Substitutions in an antibody Fv directed at PTS sugar transporter subunit IIA

The target was PTS sugar transporter subunit IIA from Enterococcaceae.

Target sequence: MRQPILILTHGGWGEHLLASIKMIVGAVEEVYEVPLAPEDNLNDYIERVDQRIKALTWSDQLLILTDIKGGTTSNVALRLSREYQILAISGLNTALLLEAIMKQTAPFTESTGQELLAASQANNVILEIPKIN

Starting Fv, with the heavy and light chains each numbered sequentially: VH: QVQLQESGPGLVKPSETLSLTCSVSGGSISIGSWTWIRQPPGKGLEWVGYIFFDGGAAYNPSLKSRITISVAPSKNHFSLELTSMTAADTAVYYCARTIYENFIDTEYWGQGTLVTVSS VL: DIVMTQSPVSLPVTPGEPASISCNSSQSRGDRNRRNFPDWYLQKPGQSPKLMIYLTSNLAFGVPDRFSGSGSGTDFTLKISRVEAEDVGVYYCMQMRGTTETFGPGTRVDIK

Nothing described here was measured; all structures and effects on binding were predicted.

Step 1 introduced heavy Y50W into the starting design, the first incumbent. Heavy Tyr50, in CDR-H2, lay against target Leu42 and Arg79 and hydrogen-bonded to the latter. By the model's reckoning, the variant was a far weaker binder than the incumbent. It could not be placed reliably on the target, possibly because the larger indole did not fit the space occupied by tyrosine.

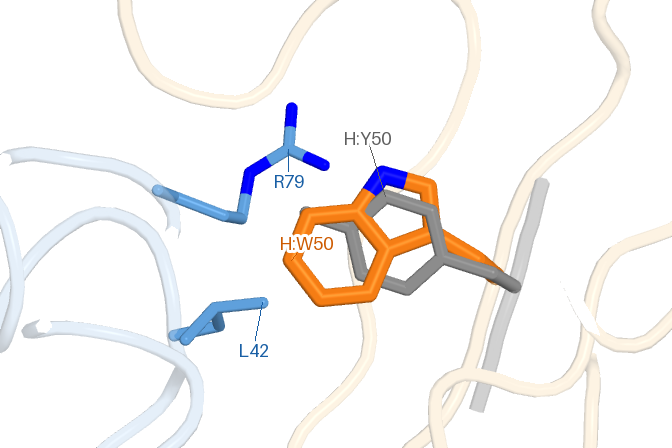
Heavy Y50W, with the old side chain in gray, the new one in orange, and target Leu42 and Arg79 in blue. Only one of the repeated predictions is pictured each time, with dashes for its possible hydrogen bonds; only those that persist from model to model count as bonds in the text.

Step 2 combined heavy S33Y/Y50Q with light M96N. Heavy Ser33 (CDR-H1) grazed target Arg79, heavy Tyr50 contacted target Leu42 and Arg79, and light Met96 (CDR-L3) rested on target Arg82. With these substitutions, predicted binding weakened greatly. Heavy Tyr33 reached target Asn75 and light Asn96 still met target Arg82, while heavy Gln50 kept only the hydrogen bond to target Arg79. Loss of aromatic packing at heavy position 50 was a plausible cause, but was not tested separately.

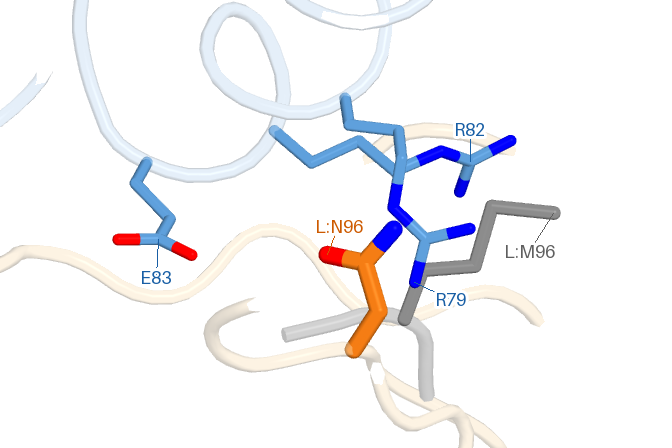
Light M96N with target Arg79, Arg82 and Glu83.

Step 3 tested light R97E in CDR-L3, where the arginine lay against target Glu83 and formed a salt bridge with it. Modelled binding strength seemed lower than for the incumbent. The glutamate made only marginal contact with Glu83, as expected when an attractive pair is replaced by two like charges.

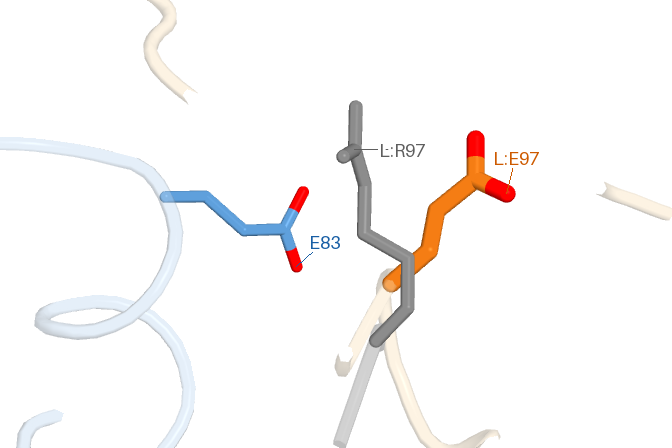
Light R97E with target Glu83.

Step 4 made heavy G56N in CDR-H2, at a glycine that only brushed target Leu42 and Thr72. Under this substitution, the interface was predicted to become weaker. The asparagine contacted both residues and hydrogen-bonded to Thr72, while light Phe37 lost a backbone hydrogen bond to target Arg82. The local gains did not explain the result; the loop may have needed the backbone freedom of glycine.

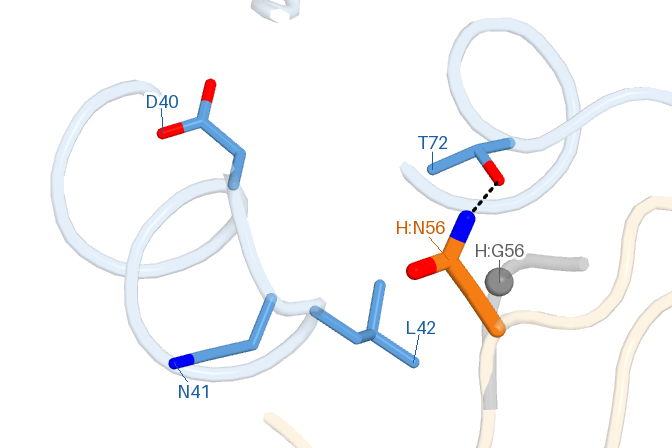
Heavy G56N with target Asp40, Asn41, Leu42 and Thr72.

Step 5 introduced light G98R in CDR-L3, where the glycine backbone hydrogen-bonded to target Glu83. By the model's reckoning, the variant was a stronger binder than the incumbent, and it took its place. The arginine lay along target Ile46, Asp50 and Leu80 and formed salt bridges with target Glu47, Asp50 and Glu83. It probably suited this site because its aliphatic stem could cover nonpolar surface while its guanidinium group reached the clustered carboxylates.

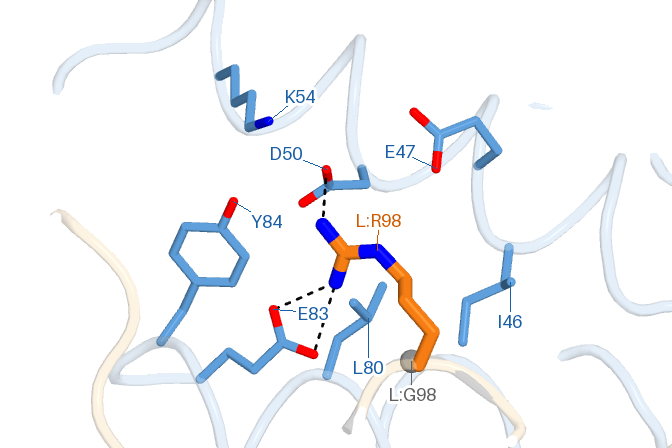
Light G98R with target Ile46, Glu47, Asp50, Leu80 and Glu83.

Step 6 tested heavy Y100L in CDR-H3. In the new incumbent, this tyrosine only skimmed target Asn75 and Leu78. With leucine, predicted binding held steady, and the incumbent was retained. The leucine sat more closely against both residues, suggesting that the aromatic ring was dispensable and that tighter packing here added little.

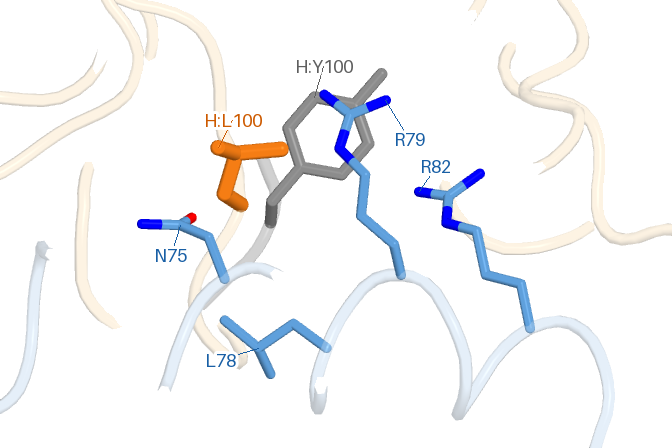
Heavy Y100L with target Asn75, Leu78, Arg79 and Arg82.

Step 7 made heavy F53Y/Y100F/N102H. Heavy Phe53 (CDR-H2) covered target Gly70 and Gly71, heavy Tyr100 lightly touched target Asn75 and Leu78, and heavy Asn102 (CDR-H3) had no persistent contact. Computed binding strength seemed level with the incumbent, which was kept. Heavy Tyr53 covered the same glycines, heavy Phe100 met target Arg79 and Arg82, and heavy His102 remained unengaged. Either ring at position 53 could apparently lie on the backbone exposed by the glycines, although opposing effects may have cancelled.

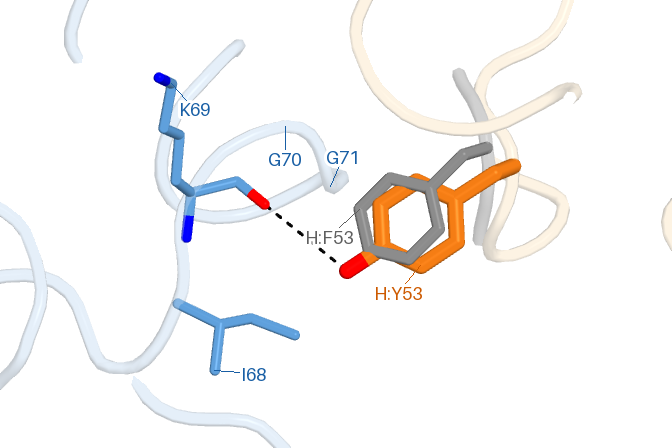
Heavy F53Y with target Ile68, Lys69, Gly70 and Gly71.

Step 8 combined heavy F52Y/F103Y with light D39Q. Heavy Phe52 (CDR-H2) sat against target Leu42, Gly71, Thr72 and Asn75, heavy Phe103 (CDR-H3) had no stable contact, and light Asp39 (CDR-L1) grazed target Arg82. Under these substitutions, the interface was predicted to become stronger, and all three were carried forward. Heavy Tyr52 kept the same partners, while heavy Tyr103 and light Gln39 had none. Elsewhere, target Lys69 gained packing from heavy Tyr100 and a salt bridge with heavy Asp105, and heavy Asp54 settled against target His10, although heavy Tyr50 lost its hydrogen bond to target Arg79. The benefit may have come from repositioned loops and could not be assigned to any one substitution.

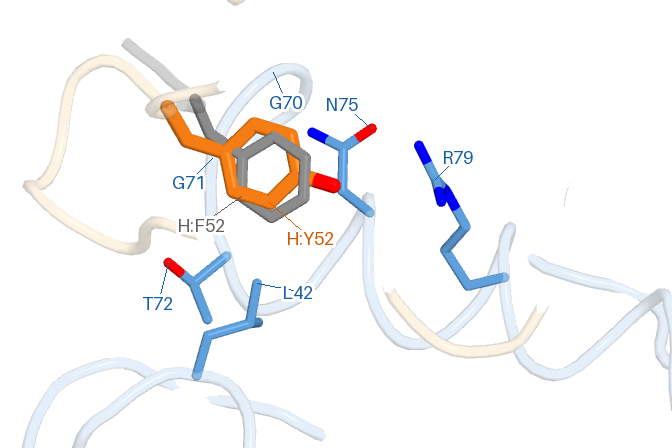
Heavy F52Y with target Leu42, Gly71, Thr72 and Asn75.

Step 9 tested light P38V, at a CDR-L1 proline with no lasting target contact. The model rated the variant a weaker binder than the incumbent. Valine likewise made no contact, but light Arg35 lost its backbone hydrogen bond with target Arg82, and heavy Tyr100 and Asp105 released target Lys69. The proline may have helped indirectly by constraining its loop.

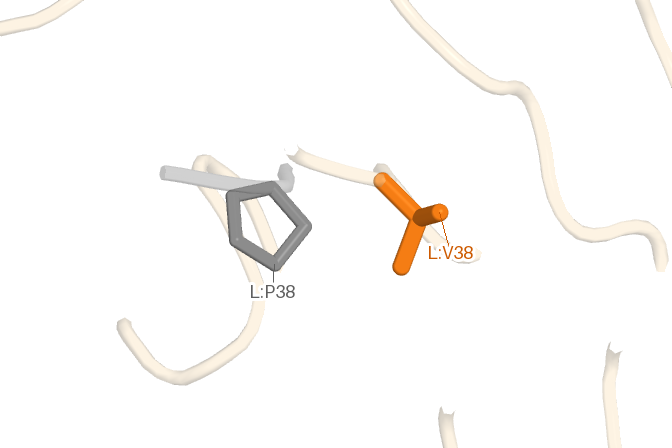
Light P38V, with no target residue near enough to be drawn.

Step 10 introduced light F37R in CDR-L1, where the phenylalanine lay against target Arg82. With arginine, predicted binding weakened sharply. That packing gave way to a backbone hydrogen bond with Arg82. An aromatic face is a favorable partner for a guanidinium group, and a second positive charge was probably a poor replacement.

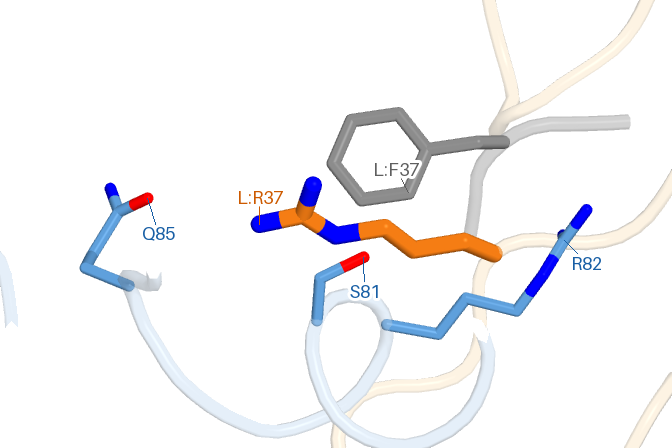
Light F37R with target Ser81, Arg82 and Gln85.

Step 11 made heavy Y52I, at the tyrosine spanning target Leu42, Gly71, Thr72 and Asn75. Modelled binding strength seemed far lower than for the incumbent. Isoleucine reached only Thr72 and Asn75, and the neighboring heavy Phe53 and Asp54 lost their packing with target Ile68 and His10, respectively. The shorter, branched side chain apparently could not fill a site that both phenylalanine and tyrosine had covered, and new contacts elsewhere did not compensate.

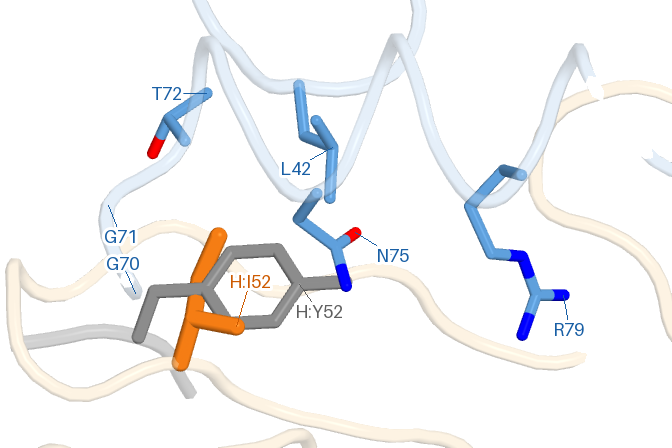
Heavy Y52I with target Leu42, Gly71, Thr72 and Asn75.

Step 12 tested light R98G, restoring the starting residue. The arginine contacted target Ile46 and paired with target Glu47, Asp50 and Glu83. Under this reversion, the interface was predicted to become much weaker. Glycine offered only a backbone hydrogen bond to Glu83, and CDR-H2 also lost some packing. Together with step 5, this pointed to the acidic patch as an important anchor.

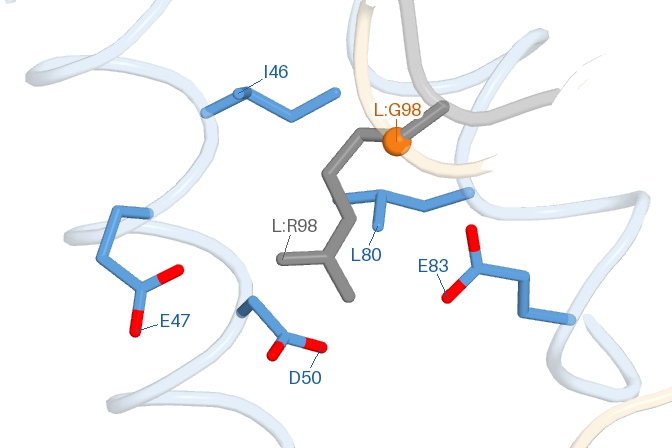
Light R98G with target Ile46, Glu47, Asp50, Leu80 and Glu83.

Step 13 introduced light M96L, at a methionine that now touched both target Arg79 and Arg82. By the model's reckoning, the variant bound more weakly than the incumbent. Leucine retained only Arg82, and hydrogen bonds from light Thr100 to target Arg79 and from light Arg35 to target Ser81 disappeared. The flexible, unbranched methionine was probably better able to reach both arginines.

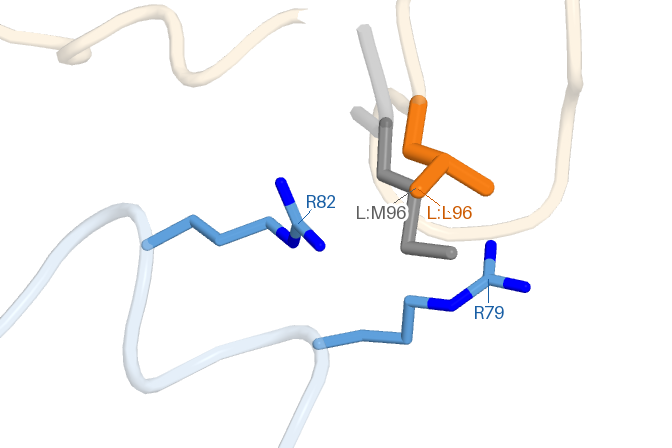
Light M96L with target Arg79 and Arg82.

Step 14 combined heavy S30R with light R29Y/R35I. Heavy Ser30 (CDR-H1) and light Arg29 (CDR-L1) had no persistent contacts, whereas light Arg35 (CDR-L1) hydrogen-bonded to the backbone of target Ser81, Arg82 and Tyr84. With these substitutions, computed binding weakened. Heavy Arg30 brushed target Ile68, Lys69 and Gly70, light Tyr29 stayed unengaged, and light Ile35 only grazed target Arg82. The lost hydrogen bonds offered a likely explanation, but heavy Tyr52 and Phe53 also lost packing, and the individual effects were unresolved.

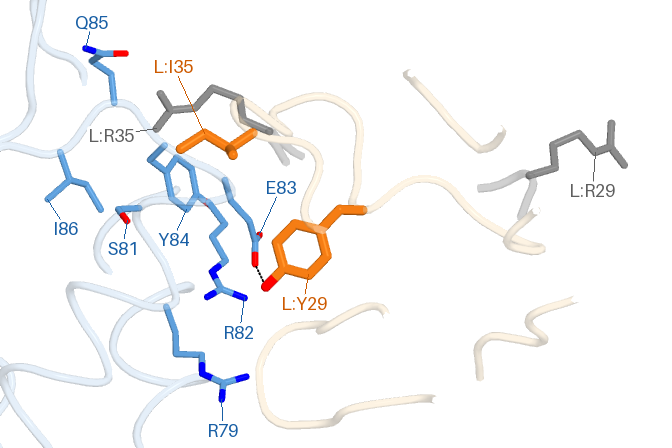
Light R29Y/R35I with target Ser81, Arg82, Glu83, Tyr84 and Gln85.

Step 15 combined heavy Y100L with light R35I/Q39D. Heavy Tyr100 rested on target Lys69, light Arg35 bonded to the target backbone as before, and light Gln39 had no stable contact. Predicted binding strength seemed lower than for the incumbent. Heavy Leu100 met target Leu78 and light Asp39 formed a salt bridge with target Arg82, but light Ile35 only skimmed target Arg82 and Gln85. The salt bridge from heavy Asp105 to target Lys69 was lost, as were CDR-L3 backbone bonds to target Arg79. R35I, shared with step 14, was again a plausible contributor, though it was never tested alone.

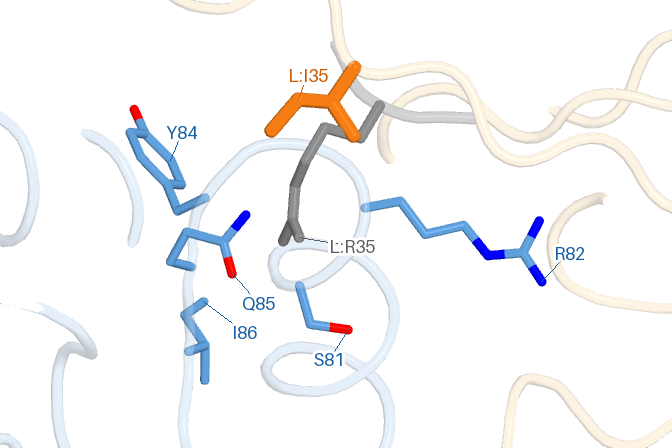
Light R35I with target Ser81, Arg82, Tyr84, Gln85 and Ile86.

The best design overall was the incumbent from step 8, carrying heavy F52Y/F103Y and light D39Q/G98R. It was predicted to bind more strongly than the starting Fv, and its interface was modelled with confidence.

Final Fv: VH: QVQLQESGPGLVKPSETLSLTCSVSGGSISIGSWTWIRQPPGKGLEWVGYIYFDGGAAYNPSLKSRITISVAPSKNHFSLELTSMTAADTAVYYCARTIYENYIDTEYWGQGTLVTVSS VL: DIVMTQSPVSLPVTPGEPASISCNSSQSRGDRNRRNFPQWYLQKPGQSPKLMIYLTSNLAFGVPDRFSGSGSGTDFTLKISRVEAEDVGVYYCMQMRRTTETFGPGTRVDIK

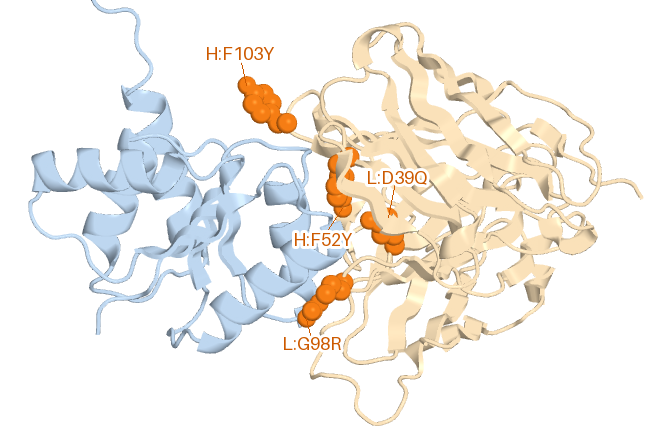
The whole final complex, with the target in pale blue, the Fv in pale orange, and side chains that differ from the start as orange spheres.

In the light chain, the predictions favored a long, positively charged side chain at position 98, facing target Glu47, Asp50 and Glu83; this was the only benefit isolated to a single substitution. Around target Arg79 and Arg82, they favored an aromatic ring at light position 37 and a flexible nonpolar chain at light position 96. They also supported retaining light Arg97, Pro38 and, less certainly, Arg35, whose side chain bonded to the target backbone.

In the heavy chain, the predictions favored an aromatic CDR-H2 surface over target Leu42 and the stretch from Gly70 to Arg79, with tyrosine at position 50 and phenylalanine or tyrosine at positions 52 and 53. Heavy position 100 appeared more tolerant. Heavy Asp54 and Asp105 and light Arg34 and Glu101 supplied polar contacts but were never varied. The substitutions most strongly disfavored on their own were tryptophan at heavy 50, isoleucine at heavy 52, arginine at light 37 and glycine at light 98. The predictions also argued against an acid at light 97, leucine at light 96, valine at light 38 and asparagine at heavy 56, even though that asparagine added contacts.